Antibody Fv mutations at the surface of a lipoyl-binding domain

An arginine on a β-strand, with leucines and glutamates nearby, marked the site addressed by an antibody Fv on a lipoyl-binding domain-containing protein from Thermoactinomycetaceae. All structures and binding outcomes described here were computed, and none was measured.

Target sequence: MKIQSSIVSSYHGTVVKIFHPFSLSFRKDQPLFLIRTKEGLLKEVVADSPGTIHSFEVSVGDEVVPGMILAYTEEDLSDYESGHDSKASETC

Starting Fv: VH: EVQLVQSGAEVKKPGASVKVSCKASGYTFIEYVIYWVRQAPGQGLEWIGEIFAKYDLKNFNEKFKSRATLTVDTSTSTAYLELSSLRSEDTAVYYCARRGYPDYWGQGTLVTVSS VL: DIQMTQSPSSLSASVGDRVTITCKASQNIDDSLAWFQQKPGKAPKGLIRSASTLQSGVPSRFSGSGSGTDFTLTISSLQPEDFATYYCQQVNHNSITFGQGTKVEIK

Backbone model:
Amino acid sequence: MKIQSSIVSSYHGTVVKIFHPFSLSFRKDQPLFLIRTKEGLLKEVVADSPGTIHSFEVSVGDEVVPGMILAYTEEDLSDYESGHDSKASETC
Amino acid sequence: EVQLVQSGAEVKKPGASVKVSCKASGYTFIEYVIYWVRQAPGQGLEWIGEIFAKYDLKNFNEKFKSRATLTVDTSTSTAYLELSSLRSEDTAVYYCARRGYPDYWGQGTLVTVSS
Amino acid sequence: DIQMTQSPSSLSASVGDRVTITCKASQNIDDSLAWFQQKPGKAPKGLIRSASTLQSGVPSRFSGSGSGTDFTLTISSLQPEDFATYYCQQVNHNSITFGQGTKVEIK
């Protein structure tokens, strides 16, 4: 199943890096954004499901807050629907 | 436990370079920012710059940008600060620190620049 | 560049006194402010992050307040081990800046 979705920030901080995926396609747990938090930590925003980027909504240097949309996507939930569970890796 | 162990004291002449090492242990080295701070005798703390090993991302205090080099060796979990064209005012204790909750600091490295 | 100005530069106080140190930023930094303690010959030690959040293991007599440009570190009842130099630190996306420090001395 493919759905319209978005990648949102979990952090208050500044966009340091945008990982532009090849042909705009991304896999589950693929890093898409790197955010420097207000405490100076670097945190990755990863994809929860495979999919494609429709549009990036932020640029490097932009300030972001929790819940802010970083990209609009189309996500493929076929693994979820089939019962194939992948345990998401947490990053620092 | 997180530890940062720095190289020993250095004595240098003006115009030389110094390279200070900072060996990290007790955590996943590439996942945290290492930053460098110095403190001249009787003076306050001065930020030099920082490096994020995972993506080789660096930021510098503009004061040091032309003379400071930050590198890492991920195979040994070691960060390096090299400061070139040394002057007597570069005499200071140099600290490495890992940004986190909490921050962890090395023990400091005294660099003395004298003729 | 964001400049951090601490006041006072030094102060003398007695055990049991309430001590207040201020830090002013040259522009809005929201709550992106940390406080550090440094004793002679030692590396700095973090006390407060995000303006008001105590670091693990820091005694509750330490507190921080403020947002925007004006920040305060308070020690509610000064203890012998609190005689040290205190620094504020700001972090933005491209830089870290420390205040010039406040030396707290025994009266």
């Amino acid at each position: 199943m493919k759905i319209q979705s978005s990648i949102v920030s979990s952090y208050h901080g500044t966009v340091v890096k945008i990982f532009h995926p090849f042909s705009l396609s991304f896999r589950k747990d693929q890093p898409l954004f790197l955010i420097r938090t207000k405490e100076g930590l670097l945190k990755e925003v990863v994809a929860d499901s495979p999919g494609t980027i429709h549009s990036f909504e932020v640029s490097v240097g932009d300030e972001v807050v929790p819940g802010m949309i970083l990209a609009y996507t189309e996500e493929d939930l076929s693994d979820y629907e089939s019962g194939h569970d992948s345990k998401a890796s947490e990053t620092c | 436990e997180v530890q940062l162990v720095q190289s020993g004291a250095e004595v240098k002449k003006p115009g030389a370079s110094v390279k200070v090492s900072c060996k990290a242990s007790g955590y996943t080295f590439i996942e945290y920012v290492i930053y460098w701070v110095r403190q001249a005798p009787g003076q306050g703390l001065e930020w030099i710059g920082e490096i994020f090993a995972k993506y080789d991302l660096k930021n510098f205090n503009e004061k040091f940008k032309s003379r400071a080099t930050l590198t890492v060796d991920t195979s040994t979990s070691t960060a390096y600060l090299e400061l070139s064209s040394l002057r007597s005012e570069d005499t200071a204790v140099y600290y490495c620190a890992r940004r986190g909750y909490p921050d962890y600091w090395g023990q400091g490295t005294l660099v003395t620049v004298s003729s | 560049d964001i400049q951090m100005t601490q006041s006072p530069s030094s102060l003398s106080a007695s055990v049991g006194d309430r001590v207040t140190i201020t830090c002013k930023a040259s522009q809005n930094i929201d709550d992106s402010l940390a406080w550090f303690q440094q004793k002679p010959g030692k590396a700095p030690k973090g006390l407060i992050r995000s303006a008001s959040t105590l670091q693990s293991g820091v005694p509750s007599r330490f507190s921080g307040s403020g947002s925007g440009t004006d920040f305060t570190l308070t020690i509610s009842s000064l203890q012998p081990e609190d005689f040290a130099t205190y620094y504020c630190q700001q972090v933005n996306h491209n830089s870290i800046t420390f205040g010039q420090g406040t030396k707290v001395e025994i009266k």

Binder residues are prefixed HC (heavy chain) or LC (light chain), and unprefixed residues belong to the target. Numbering is sequential along each chain and follows no antibody scheme.

In the starting model, that arginine, R36, formed a salt bridge with HC E50, and E44 formed another with HC K54. HC V33, HC F52 and HC Y55 together covered the nonpolar residues F19, L34 and L42, while HC R99 lay against G40 and L41. The light chain reached T14, R36, K38 and E39.

HC Y55L, in CDR-H2, made the modelled interaction far weaker than that of the starting design. The tyrosine had rested on F19 and L34 and hydrogen-bonded to E44, whereas the mutant could not be placed reliably. Leucine lacks both the ring and the hydroxyl, which probably suited this mixed nonpolar and acidic patch.

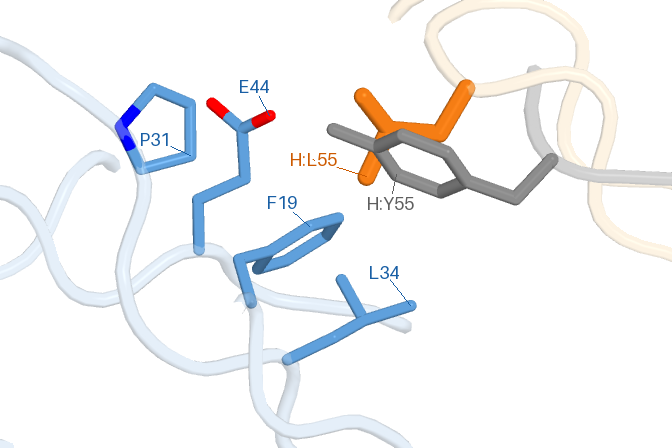
HC Y55L is shown with the old side chain in gray, the new one in orange, and target residues F19, P31, L34 and E44 in blue. Throughout, dashed lines are the polar contacts of just the one model drawn; the text goes by what most predictions agree on, which may be fewer bonds.

HC G100N, in CDR-H3, greatly underperformed the starting design in silico. The glycine had only grazed L41, and no dependable pose emerged with asparagine. Lost contact explained little, but the loop may have needed glycine's small size or backbone freedom.

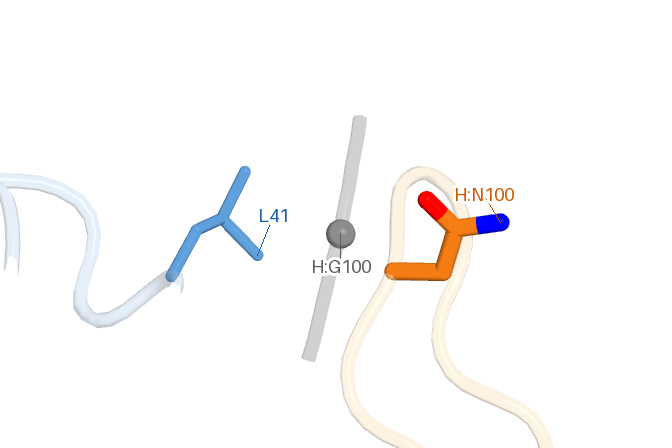
HC G100N is shown beside target L41.

HC F52L + HC R99M was far inferior to the starting design by the score. The phenylalanine had covered L34 and L42, and the arginine had met G40 and L41. The mutant's placement was uncertain, and the loss of the ring could not be separated from the loss of the charge.

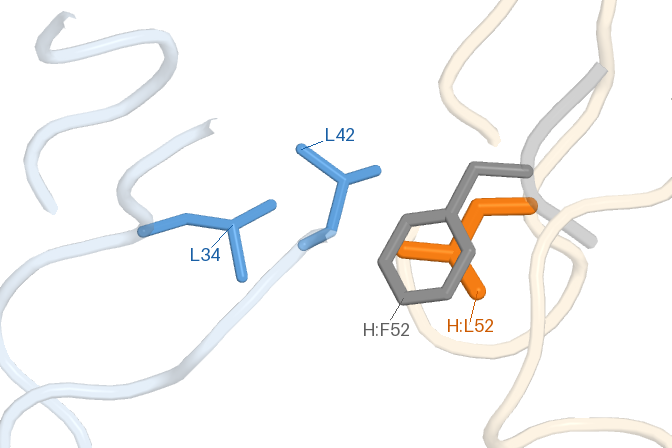
HC F52L is shown with target L34 and L42.

With LC S32K, in CDR-L1, the modelled interaction became much weaker. Serine had sat against K38 and hydrogen-bonded to its backbone, while lysine gave no trustworthy pose. A long, positive side chain may have both crowded and repelled the target's lysine.

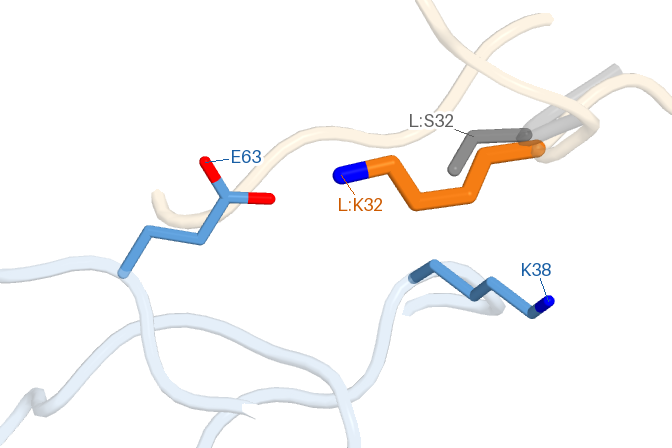
LC S32K is laid onto the earlier design's pose, near target K38 and E63.

HC R99K outperformed the starting design in silico and became the best design so far. Like the arginine, the lysine touched L41, but it also hydrogen-bonded to the G40 backbone, and HC Y101 gained a bond to the E39 backbone. These gains appeared to outweigh the lysine's proximity to the positive R36 and the loss of LC S32 packing against K38.

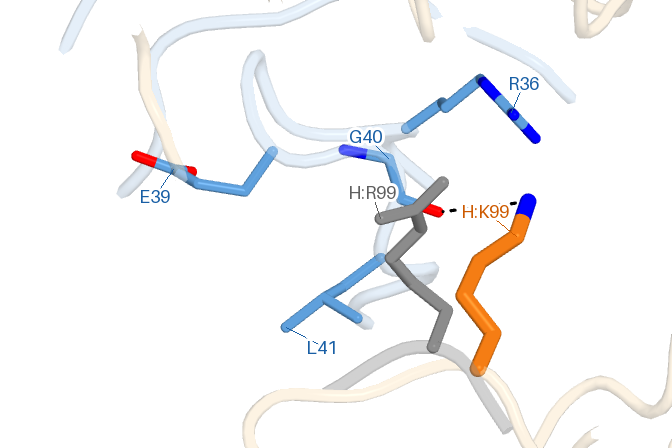
HC R99K is shown among target R36, E39, G40 and L41.

On that background, HC Y55I was far inferior by the score. The tyrosine had contacted F19, L34 and E44, with a hydrogen bond to the last, and isoleucine left the pose unresolved. As with leucine, aliphatic bulk seemed a poor substitute for a ring with a polar tip.

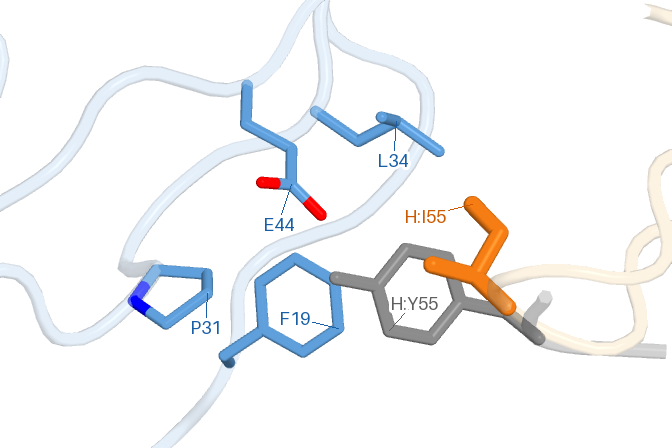
HC Y55I is laid onto the earlier design's pose, with target F19, P31, L34 and E44.

HC L57S greatly weakened the modelled interaction. The leucine had made only glancing contact with V16, K17 and L34, yet the serine mutant had no reliable pose. Such light contacts did not account for so large an effect.

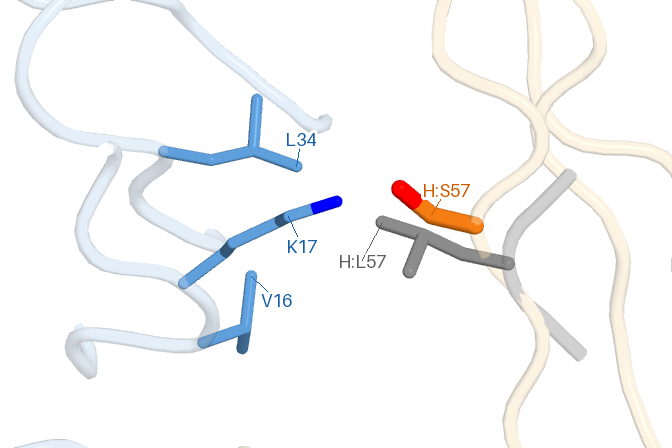
HC L57S is shown near target V16, K17 and L34.

HC E50D + HC Y101W underperformed by a wide margin in silico. The glutamate had paired with R36, and the tyrosine had lain against E39 and L41 while bonding to the E39 backbone. The mutant could not be positioned with confidence. Aspartate may have been too short for the salt bridge, or tryptophan too large, but neither was tested alone.

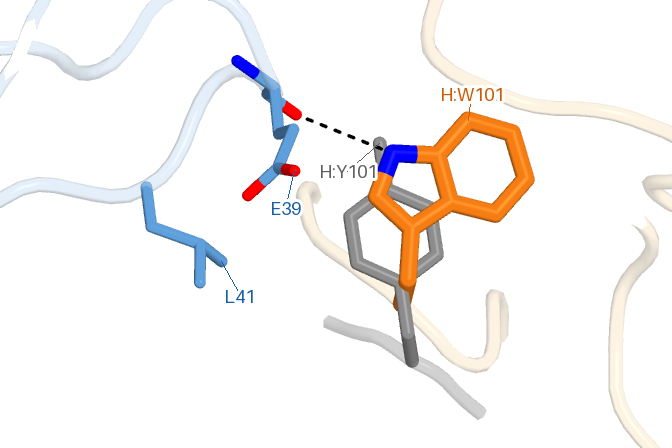
HC Y101W is shown with target E39 and L41.

HC Y101L + LC D31Y was also far inferior by the score. It replaced the tyrosine at E39 and L41 and an aspartate that skimmed K38, and it yielded no credible pose. Either mutation, or both, could have been responsible.

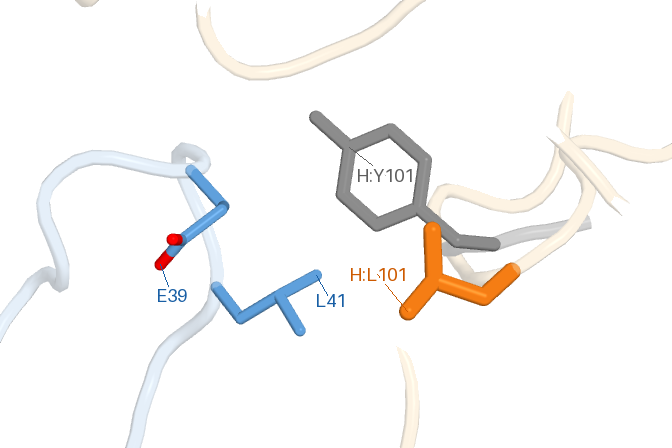
HC Y101L is laid onto the earlier design's pose, beside target E39 and L41.

HC Y101I strengthened the modelled interaction and was carried forward. Isoleucine kept the packing against E39 and L41, although the backbone hydrogen bonds from this position and from HC K99 disappeared. HC Y32 now reached L41, LC D31 formed a salt bridge with K38, and LC V91 exchanged contact with E39 for R36. The smaller, branched side chain may have let both chains settle more favorably.

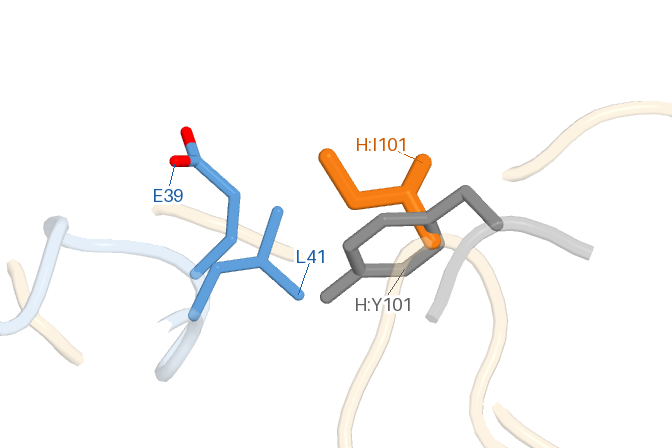
HC Y101I is shown against target E39 and L41.

LC H93Y, in CDR-L3, was superior by the score and was retained. In the best design so far, the histidine had touched V16 and G61. Tyrosine lay against T14 and G61 and made a backbone hydrogen bond to R36, suggesting that its larger ring seated the loop better along the strands.

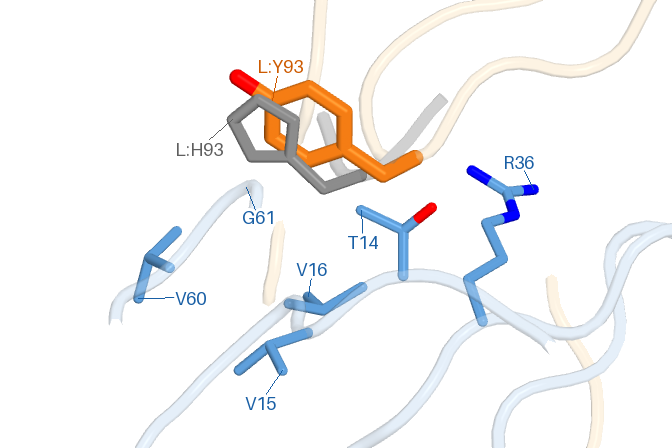
LC H93Y is shown with target T14, V15, V16, R36, V60 and G61.

LC N92W underperformed in silico and was not kept. Asparagine had brushed R36, and tryptophan merely brushed E63, although LC V91 regained contact with E39. The large ring apparently found too little surface to cover.

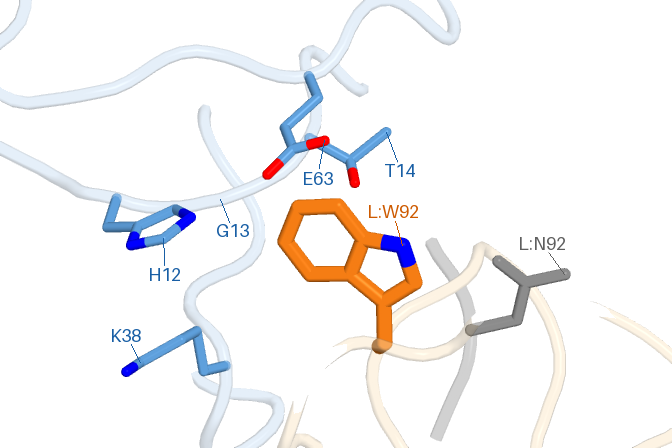
LC N92W is shown near target H12, G13, T14, K38 and E63.

LC Q55E + LC N92W outperformed the best design so far in silico, and both mutations were kept. This time the tryptophan packed against T14 and E63, LC D30 gained a hydrogen bond to H12, and LC Y93 added a backbone bond to T14. Comparison with the preceding mutant showed that LC Q55E made the difference when tryptophan was present. Its effect was presumably indirect, since neither glutamine nor glutamate at that CDR-L2 position touched the target consistently.

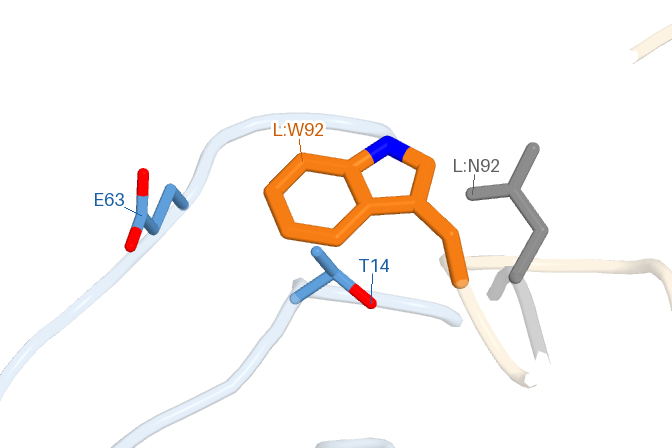
LC N92W is shown with target T14 and E63.

The double reversion HC I101Y + LC Y93H made the modelled interaction far weaker. HC Y101 still met E39 and L41. The histidine bonded to T14 and R36 but lacked the tyrosine's contacts with V15, V16, V60 and G61. LC D30, LC V91 and LC W92 lost contacts with H12, G40 and T14, respectively, while LC S32 gained a bond to the K38 backbone. Reduced coverage was a plausible cause, though the two mutations were not separated.

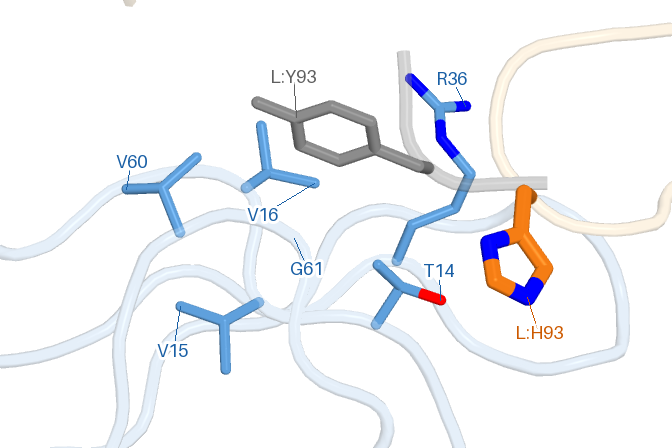
LC Y93H is shown with target T14, V15, V16, R36, V60 and G61.

LC Y93R was inferior by the score. Arginine kept the T14 packing and the backbone bond to R36, and it bonded to the G61 backbone, but it left V15, V16 and V60. Contacts from HC I101 to E39, LC D30 to H12 and LC W92 to T14 also disappeared. New hydrogen bonds, including one from LC S32 to K38, apparently did not repay these losses.

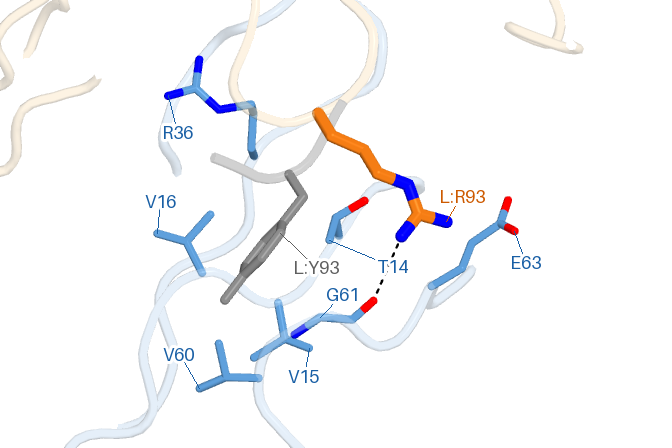
LC Y93R is shown among target T14, V15, V16, R36, V60, G61 and E63.

HC Y32K + LC D30E weakened the modelled interaction. In CDR-H1, a ring resting on L41 gave way to a positive charge near K43. In CDR-L1, glutamate kept the bond to H12 but now pressed against the similarly charged E63. Either repulsion could have contributed, as could the lost packing.

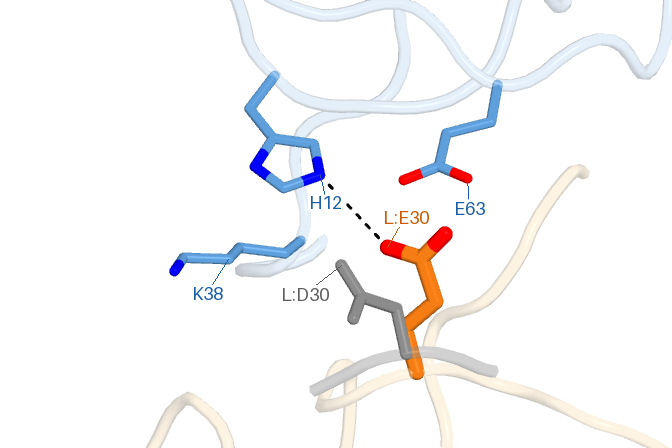
LC D30E is shown with target H12, K38 and E63.

LC Y93W underperformed the best design so far in silico. Tryptophan preserved most of the tyrosine's contacts but lost V15 and the backbone bond to T14. The fit therefore seemed to depend on ring shape as well as size.

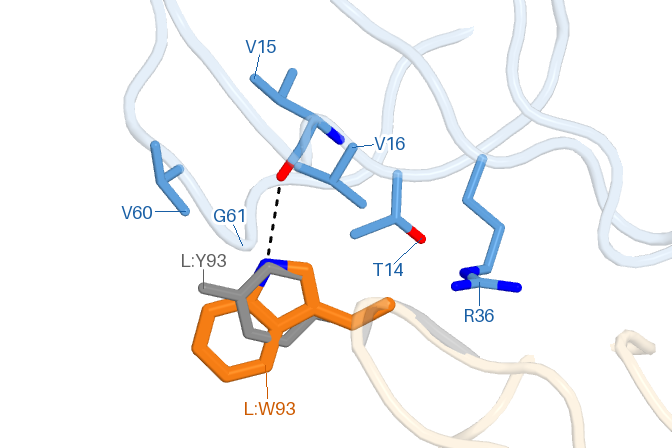
LC Y93W is shown with target T14, V15, V16, R36, V60 and G61.

The best design overall carried HC R99K + HC Y101I + LC Q55E + LC N92W + LC H93Y. It was far superior to the starting design by the score, and its interface was predicted with confidence.

Final Fv: VH: EVQLVQSGAEVKKPGASVKVSCKASGYTFIEYVIYWVRQAPGQGLEWIGEIFAKYDLKNFNEKFKSRATLTVDTSTSTAYLELSSLRSEDTAVYYCARKGIPDYWGQGTLVTVSS VL: DIQMTQSPSSLSASVGDRVTITCKASQNIDDSLAWFQQKPGKAPKGLIRSASTLESGVPSRFSGSGSGTDFTLTISSLQPEDFATYYCQQVWYNSITFGQGTKVEIK

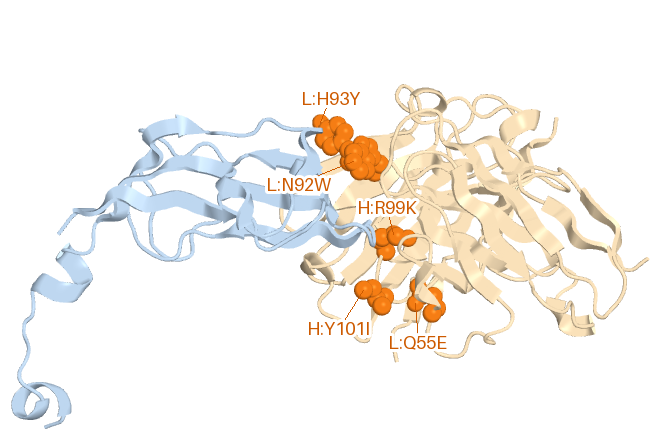
The whole final complex is shown with the target in pale blue, the binder in pale orange and the side chains that differ from the start as orange spheres.

Overall, the predictions favored aromatic coverage of two target patches. HC F52 and HC Y55 covered F19, L34 and L42, while LC Y93 spanned T14, V15, V16, V60 and G61, joined at T14 by LC W92 when LC E55 was present. Around E39 to L41, they favored lysine at HC 99, glycine at HC 100 and isoleucine at HC 101. The preferred model also paired HC E50 with R36, HC K54 with E44 and LC D31 with K38, although no single mutation tested these salt bridges. The predictions disfavored leucine or isoleucine at HC 55, serine at HC 57, lysine at LC 32 beside the target's K38, and every tested replacement of the tyrosine at LC 93.